The target is the twitching motility two-component system response regulator PilH, from an unclassified Massilia.

Target sequence: MASQKILVVDDSASQRMLVAALLTQEGHQVIMACDGEEAVRLSKSELPDLIIMDIVMPGLNGFQATRAITSDEATWHIPVILLTSKDMDSDRVWALRQGATAFMNKPLNHSALLELVNTLA

Starting nanobody (VHH), numbered sequentially along the chain: QVQLQESGGGVVGPGGSLRLACAFSGRTSEIDIIAWFRQTPGEERDFVAAIELSSLATSYGDFVEGRFTITRDNAKNTVNLQMNFLKPEDTADYYCAAAVIRNYIVKFAYWGQGTQVTVSS

Every structure and outcome described here is a computed prediction, and none rests on a binding measurement.

Round 1 makes the substitution Ala57Ile in CDR2 of the starting design, which serves as the template, meaning the best design so far. The binder's Ala57 only grazes the target's helical residues Ala13, Ser14 and Met17. The variant is far inferior by the score, and it cannot be placed reliably on the target. A likely reason is that a bulky, β-branched side chain needs more room beside this helix than a methyl group does.

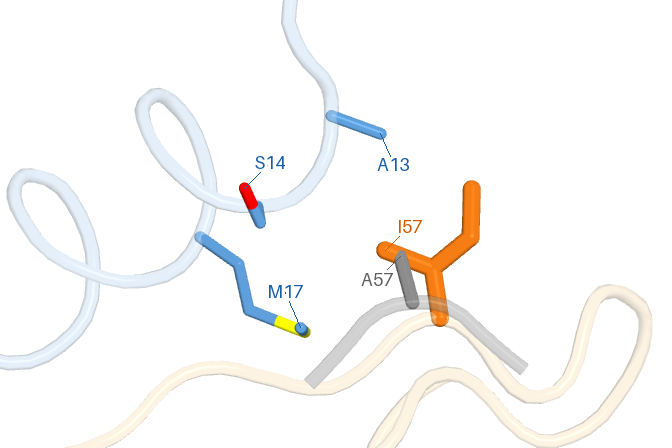
Ala57Ile beside target Ala13, Ser14 and Met17, with the old side chain in gray, the new one in orange and target residues in blue. Only one of the repeated predictions is pictured each time, with dashes for its possible hydrogen bonds; a bond that most other predictions lack is treated as absent in the text.

Round 2 tries Tyr104Leu in CDR3. The binder's Tyr104 pairs backbone to backbone with the target's strand residue Met32, hydrogen-bonds to Arg41 and packs against Leu42. By the score, leucine is far inferior. No dependable binding arrangement emerges. Leucine remains hydrophobic but has neither the ring nor the hydroxyl, so it may fail to reach the helix carrying Arg41 and Leu42.

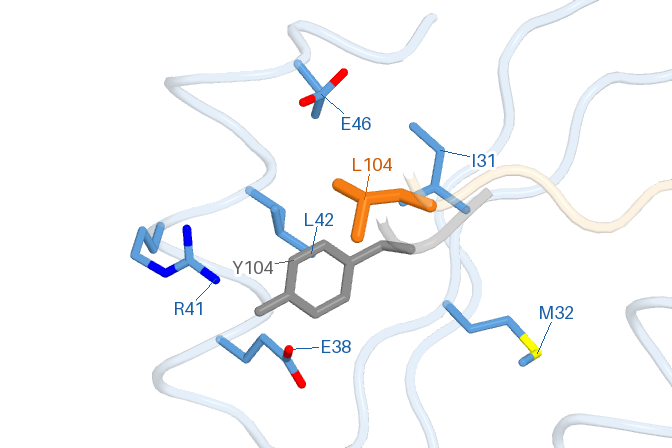
Tyr104Leu with target Ile31, Met32, Glu38, Arg41, Leu42 and Glu46.

Round 3, Tyr104Met, replaces the same tyrosine, with its contacts to target Met32, Arg41 and Leu42. This design also scores as far inferior to the template, and its placement is uncertain. Methionine is longer and more adaptable than leucine, which suggests that hydrophobic reach alone cannot stand in for a flat ring with a polar tip.

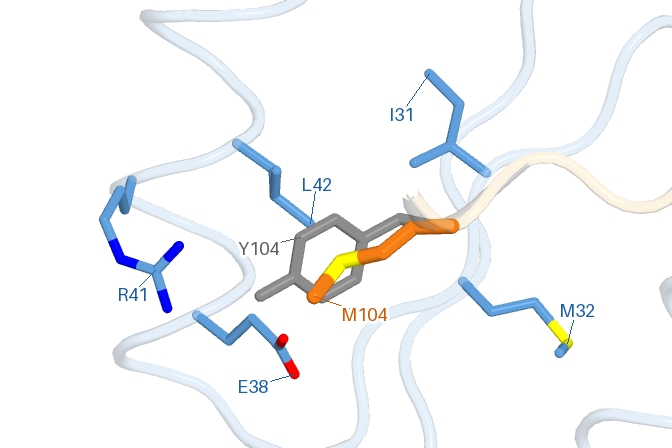
Tyr104Met with target Ile31, Met32, Glu38, Arg41 and Leu42.

Round 4 introduces Ser59Phe in CDR2, where the serine hydrogen-bonds to the backbone of target Ser14 and lies against Met17 and Leu18. The result is far inferior by the score, with no trustworthy model of the complex. Phenylalanine cannot make the side-chain hydrogen bond, and its ring probably crowds the helix, however hydrophobic the neighboring target residues are.

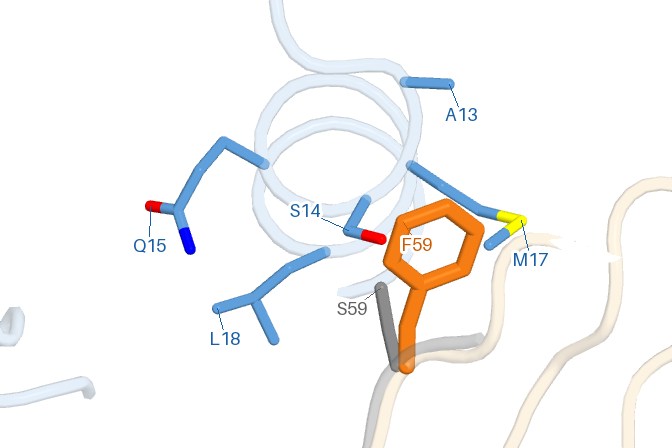
Ser59Phe laid onto the template's pose, with target Ala13, Ser14, Gln15, Met17 and Leu18.

In round 5 the substitution is Ile101Asp, at a CDR3 position in only faint contact with target Met32. The score puts the variant far below the template, and its contacts cannot be established. A carboxylate next to methionine would lose water without gaining a charged partner. The isoleucine may also support the shape of the loop.

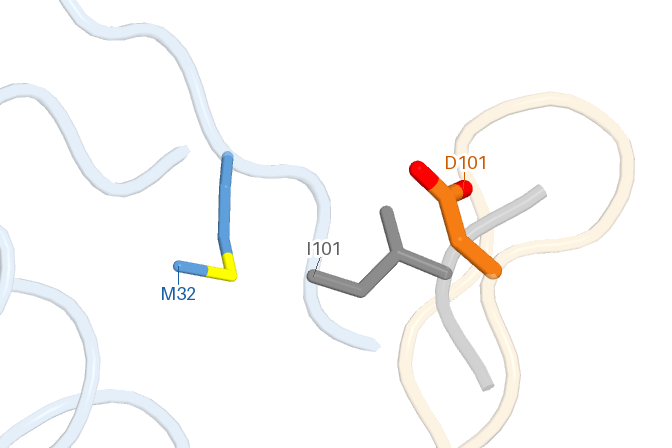
Ile101Asp overlaid on the template's pose, next to target Met32.

Round 6 tests Phe108Tyr in CDR3, whose phenylalanine rests against Thr24 on the target helix. The two designs are about level by the score, so the template keeps phenylalanine. Tyrosine rests on Thr24 as well. The shared ring seems to do the work, and the added hydroxyl is accommodated without evident benefit.

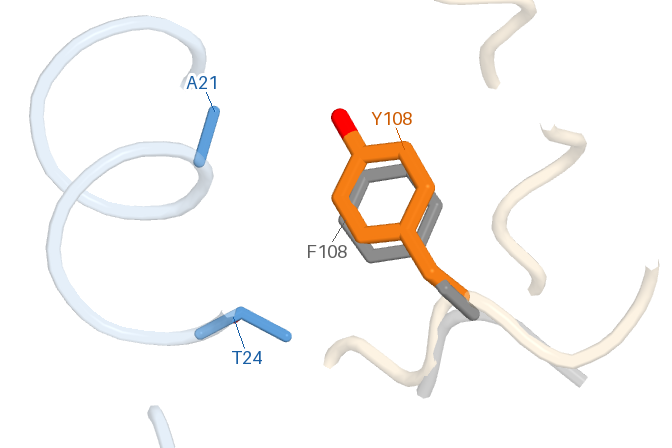
Phe108Tyr beside target Ala21 and Thr24.

Round 7 makes Tyr104Trp, again changing the binder residue that pairs with the backbone of target Met32 and contacts Arg41 and Leu42. Tryptophan is far inferior by the score and leaves the binding geometry unresolved. Aromatic character is apparently not enough. The indole is broader than the tyrosine ring and presents its hydrogen-bond donor in a different place.

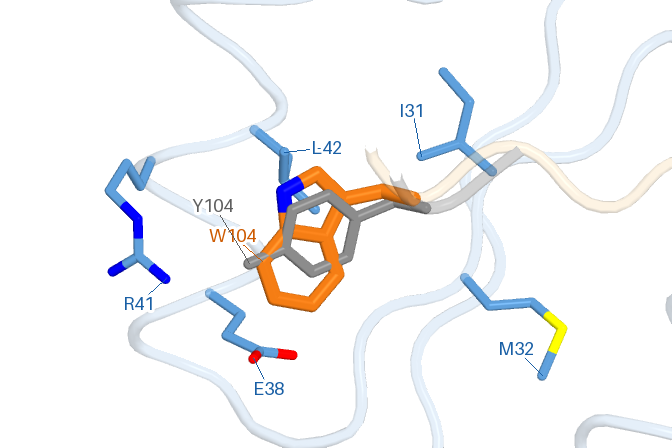
Tyr104Trp among target Ile31, Met32, Glu38, Arg41 and Leu42.

Round 8, Ser59Met, exchanges the serine that bonds to the backbone of target Ser14 and touches Met17 and Leu18. The variant is inferior by the score, though less severely than the phenylalanine version, and no convincing complex is predicted. A flexible chain may be easier to accommodate than a ring, but both replacements add bulk and remove the hydroxyl.

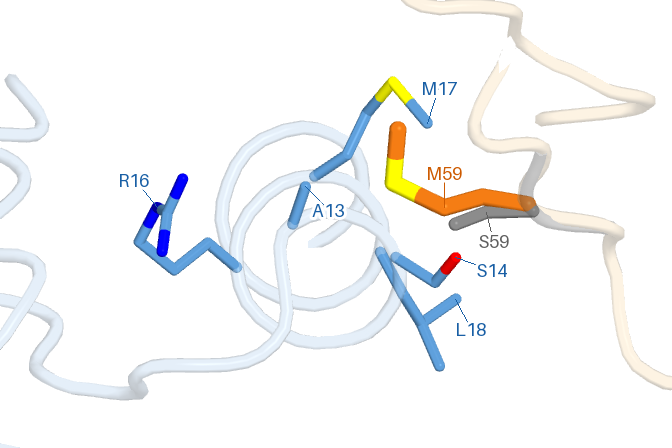
Ser59Met laid onto the template's pose, with target Ala13, Ser14, Arg16, Met17 and Leu18.

Round 9 applies Tyr104Val to the tyrosine that links target Met32 with Arg41 and Leu42. By the score it is far inferior, and the nanobody has no well-defined position. Valine suits strand conformations and retains the backbone groups needed for pairing with Met32. Taken with leucine, methionine and tryptophan, it suggests that the site depends on tyrosine's particular shape and polarity as well as on its backbone.

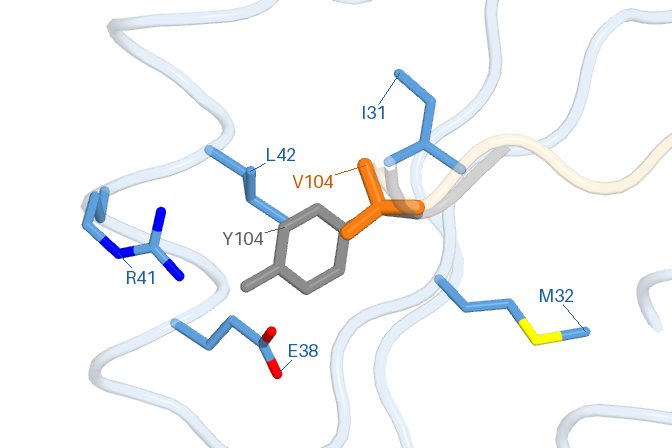
Tyr104Val with target Ile31, Met32, Glu38, Arg41 and Leu42.

Round 10 makes Ile101Val, removing one carbon from the CDR3 side chain that brushes target Met32. The design scores as inferior, by a smaller margin than the aspartate variant, and yields no reliable contacts. Keeping hydrophobic character appears to limit the damage. So light a contact does not fully explain the loss, and packing within the binder may contribute.

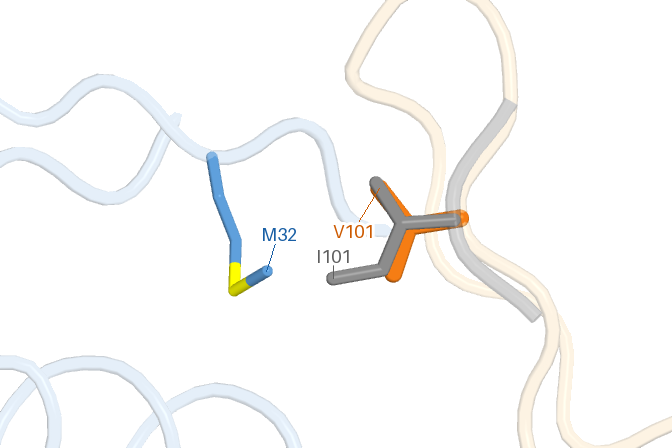
Ile101Val next to target Met32.

Round 11 turns to Thr58Ser in CDR2. The threonine hydrogen-bonds through its own backbone to target Ser14. The score is essentially unchanged, and the substitution is not carried forward. Ser58 only skims target Ser14 and Met17, the binder's Ser59 loses its bond to the Ser14 backbone, and the binder's Phe108 gains packing against target Ala21. These shifts may roughly cancel.

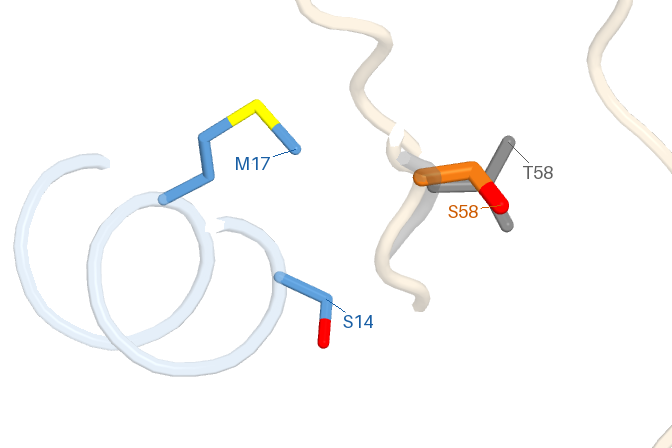
Thr58Ser beside target Ser14 and Met17.

Round 12 tries Val106Leu in CDR3. The valine forms a main-chain hydrogen bond with the backbone of target Val30 and packs against Met32 on the same strand. Leucine is inferior by the score, and its modelled placement is too uncertain to read. Valine's compact, β-branched shape probably favors the extended backbone needed for strand pairing, whereas the longer leucine may push the strands apart.

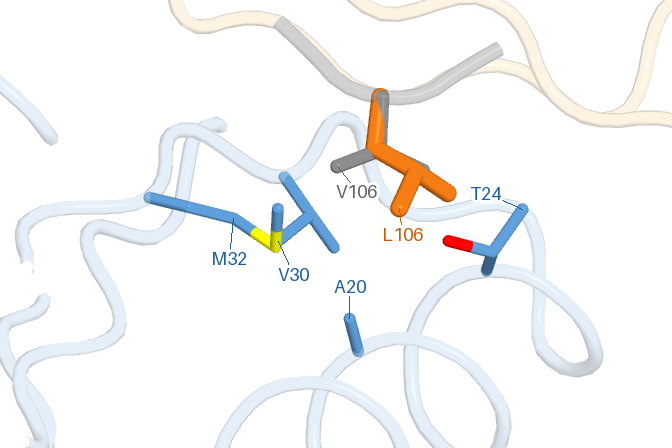
Val106Leu with target Ala20, Thr24, Val30 and Met32.

In round 13, Ala57Val changes the CDR2 alanine that lightly meets target Ala13, Ser14 and Met17. The score rates it inferior, and no settled binding mode is found. The loss is smaller than with isoleucine, which fits a confined position where the penalty grows with side-chain size.

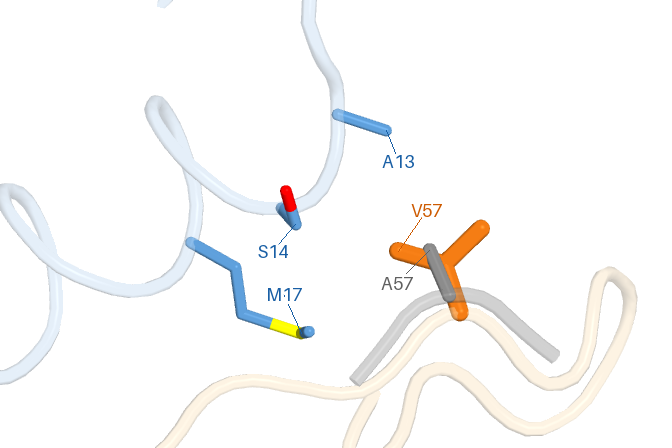
Ala57Val beside target Ala13, Ser14 and Met17.

Round 14 makes Ser55Tyr, at a CDR2 serine with no persistent target contact. The variant is far inferior by the score and cannot be positioned with confidence. The contacts do not explain this result, although a large ring could disturb the conformation of the loop. The starting design remains the template.

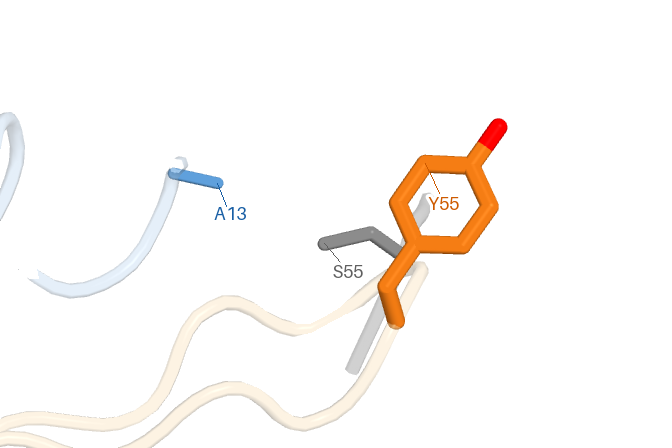
Ser55Tyr shown with target Ala13.

Round 15 introduces Thr58Gln at the residue whose backbone bonds to target Ser14. This design is superior by the score and becomes the template. Gln58 itself makes only glancing contact with target Ser14 and Met17, while the neighboring binder residue Ala57 now packs against target Ala13. The benefit may therefore be indirect, through the way CDR2 settles on the helix. Removing threonine's branch is unlikely to be the whole reason, since serine does that without a gain.

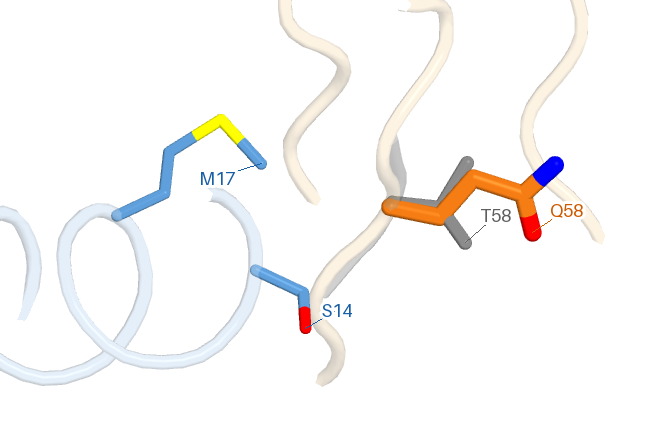
Thr58Gln beside target Ser14 and Met17.

Round 16 adds Ile105Arg to the template carrying Gln58. The CDR3 isoleucine lies against Gln29 on the target strand. By the score the arginine variant is superior, and it is adopted as the template. Arg105 forms a salt bridge with target Glu46, although it also comes near the positively charged Lys5. Elsewhere, the binder's Ile101 now packs against target Met32, and its framework Phe37 regains the contact with Gln25 seen in the starting design. The salt bridge plausibly outweighs the repulsion on this polar patch, and the extra packing may help.

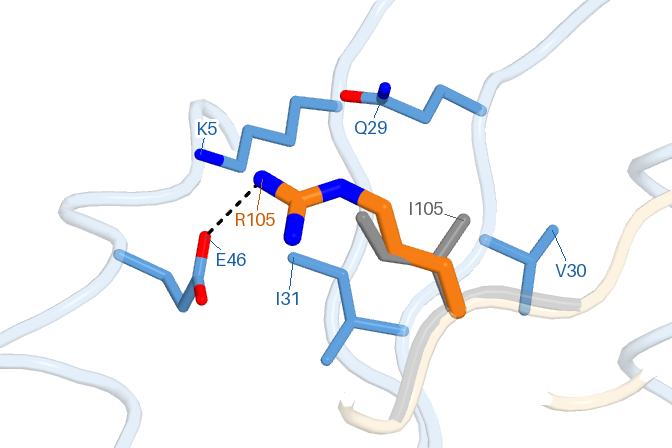
Ile105Arg with target Lys5, Gln29, Val30, Ile31 and Glu46.

Round 17 tests Phe108His on the template with Gln58 and Arg105, where the phenylalanine covers target Ala21 and Thr24. Histidine is far inferior by the score and is not kept. The predicted complex is too uncertain to supply new contacts. Since tyrosine is tolerated in the earlier template, the likely need is for a large, mostly nonpolar ring face, which the smaller and more polar imidazole does not offer.

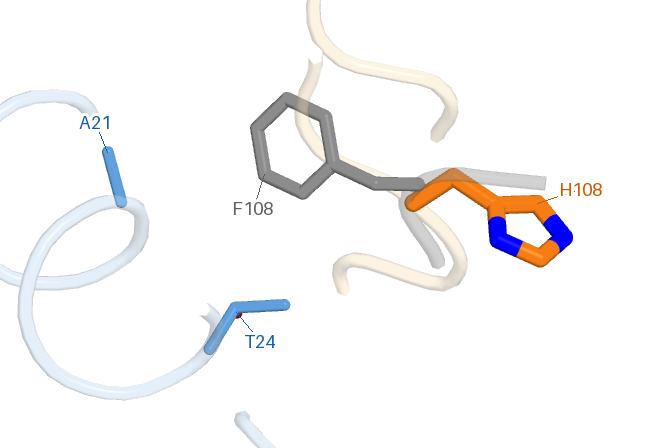
Phe108His beside target Ala21 and Thr24.

The best design overall is Thr58Gln+Ile105Arg. It is far superior to the starting nanobody by the score, and its interface is predicted with moderate confidence.

Final sequence: QVQLQESGGGVVGPGGSLRLACAFSGRTSEIDIIAWFRQTPGEERDFVAAIELSSLAQSYGDFVEGRFTITRDNAKNTVNLQMNFLKPEDTADYYCAAAVIRNYRVKFAYWGQGTQVTVSS

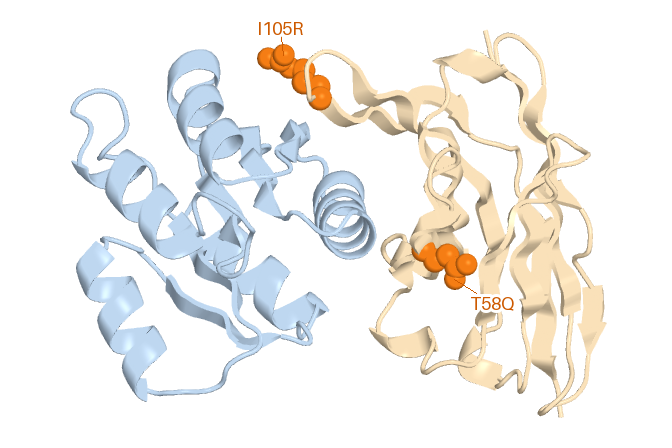
The whole final complex, with the target in pale blue, the binder in pale orange and the changed side chains, Gln58 and Arg105, as orange spheres.

The predictions favor a binder that pairs CDR3 with the target strand at Val30 and Met32 while covering the helix from Ala13 to Gln25. On the strand side, the binder's Tyr104 and Val106 supply the backbone pairing, and Val106 and Ile101 provide branched hydrophobic side chains against target Met32. Tyrosine is preferred to every alternative tried at 104. In the final model it packs against target Glu38 and Leu42 without the earlier hydrogen bond to Arg41, so that bond alone is unlikely to explain the preference. At binder position 105, the favored side chain is a long, positive one that reaches target Glu46.

Along the helix, the models favor small residues at binder positions 57 and 59, with the Ser59 hydroxyl bonding to the backbone of target Ser14 and glutamine between them at 58. Position 108 suits a phenylalanine or tyrosine ring over target Thr24. The binder's Ile33, Ala50 and Glu52 gather around target Met17. From the framework, Phe47 covers target Leu18, Ala21 and Leu22 and bonds through its backbone to Gln25, Phe37 also meets Gln25, and Asp62 hydrogen-bonds with His110. These framework and Met17 contacts appear in the final model but are untested by substitution.

The predictions argue against added bulk at binder positions 55, 57 and 59, a shorter or acidic residue at 101, replacement of Tyr104, leucine at 106 and histidine at 108. They also caution against treating a residue with little target contact as free to change, since positions 55, 57 and 101 are all sensitive.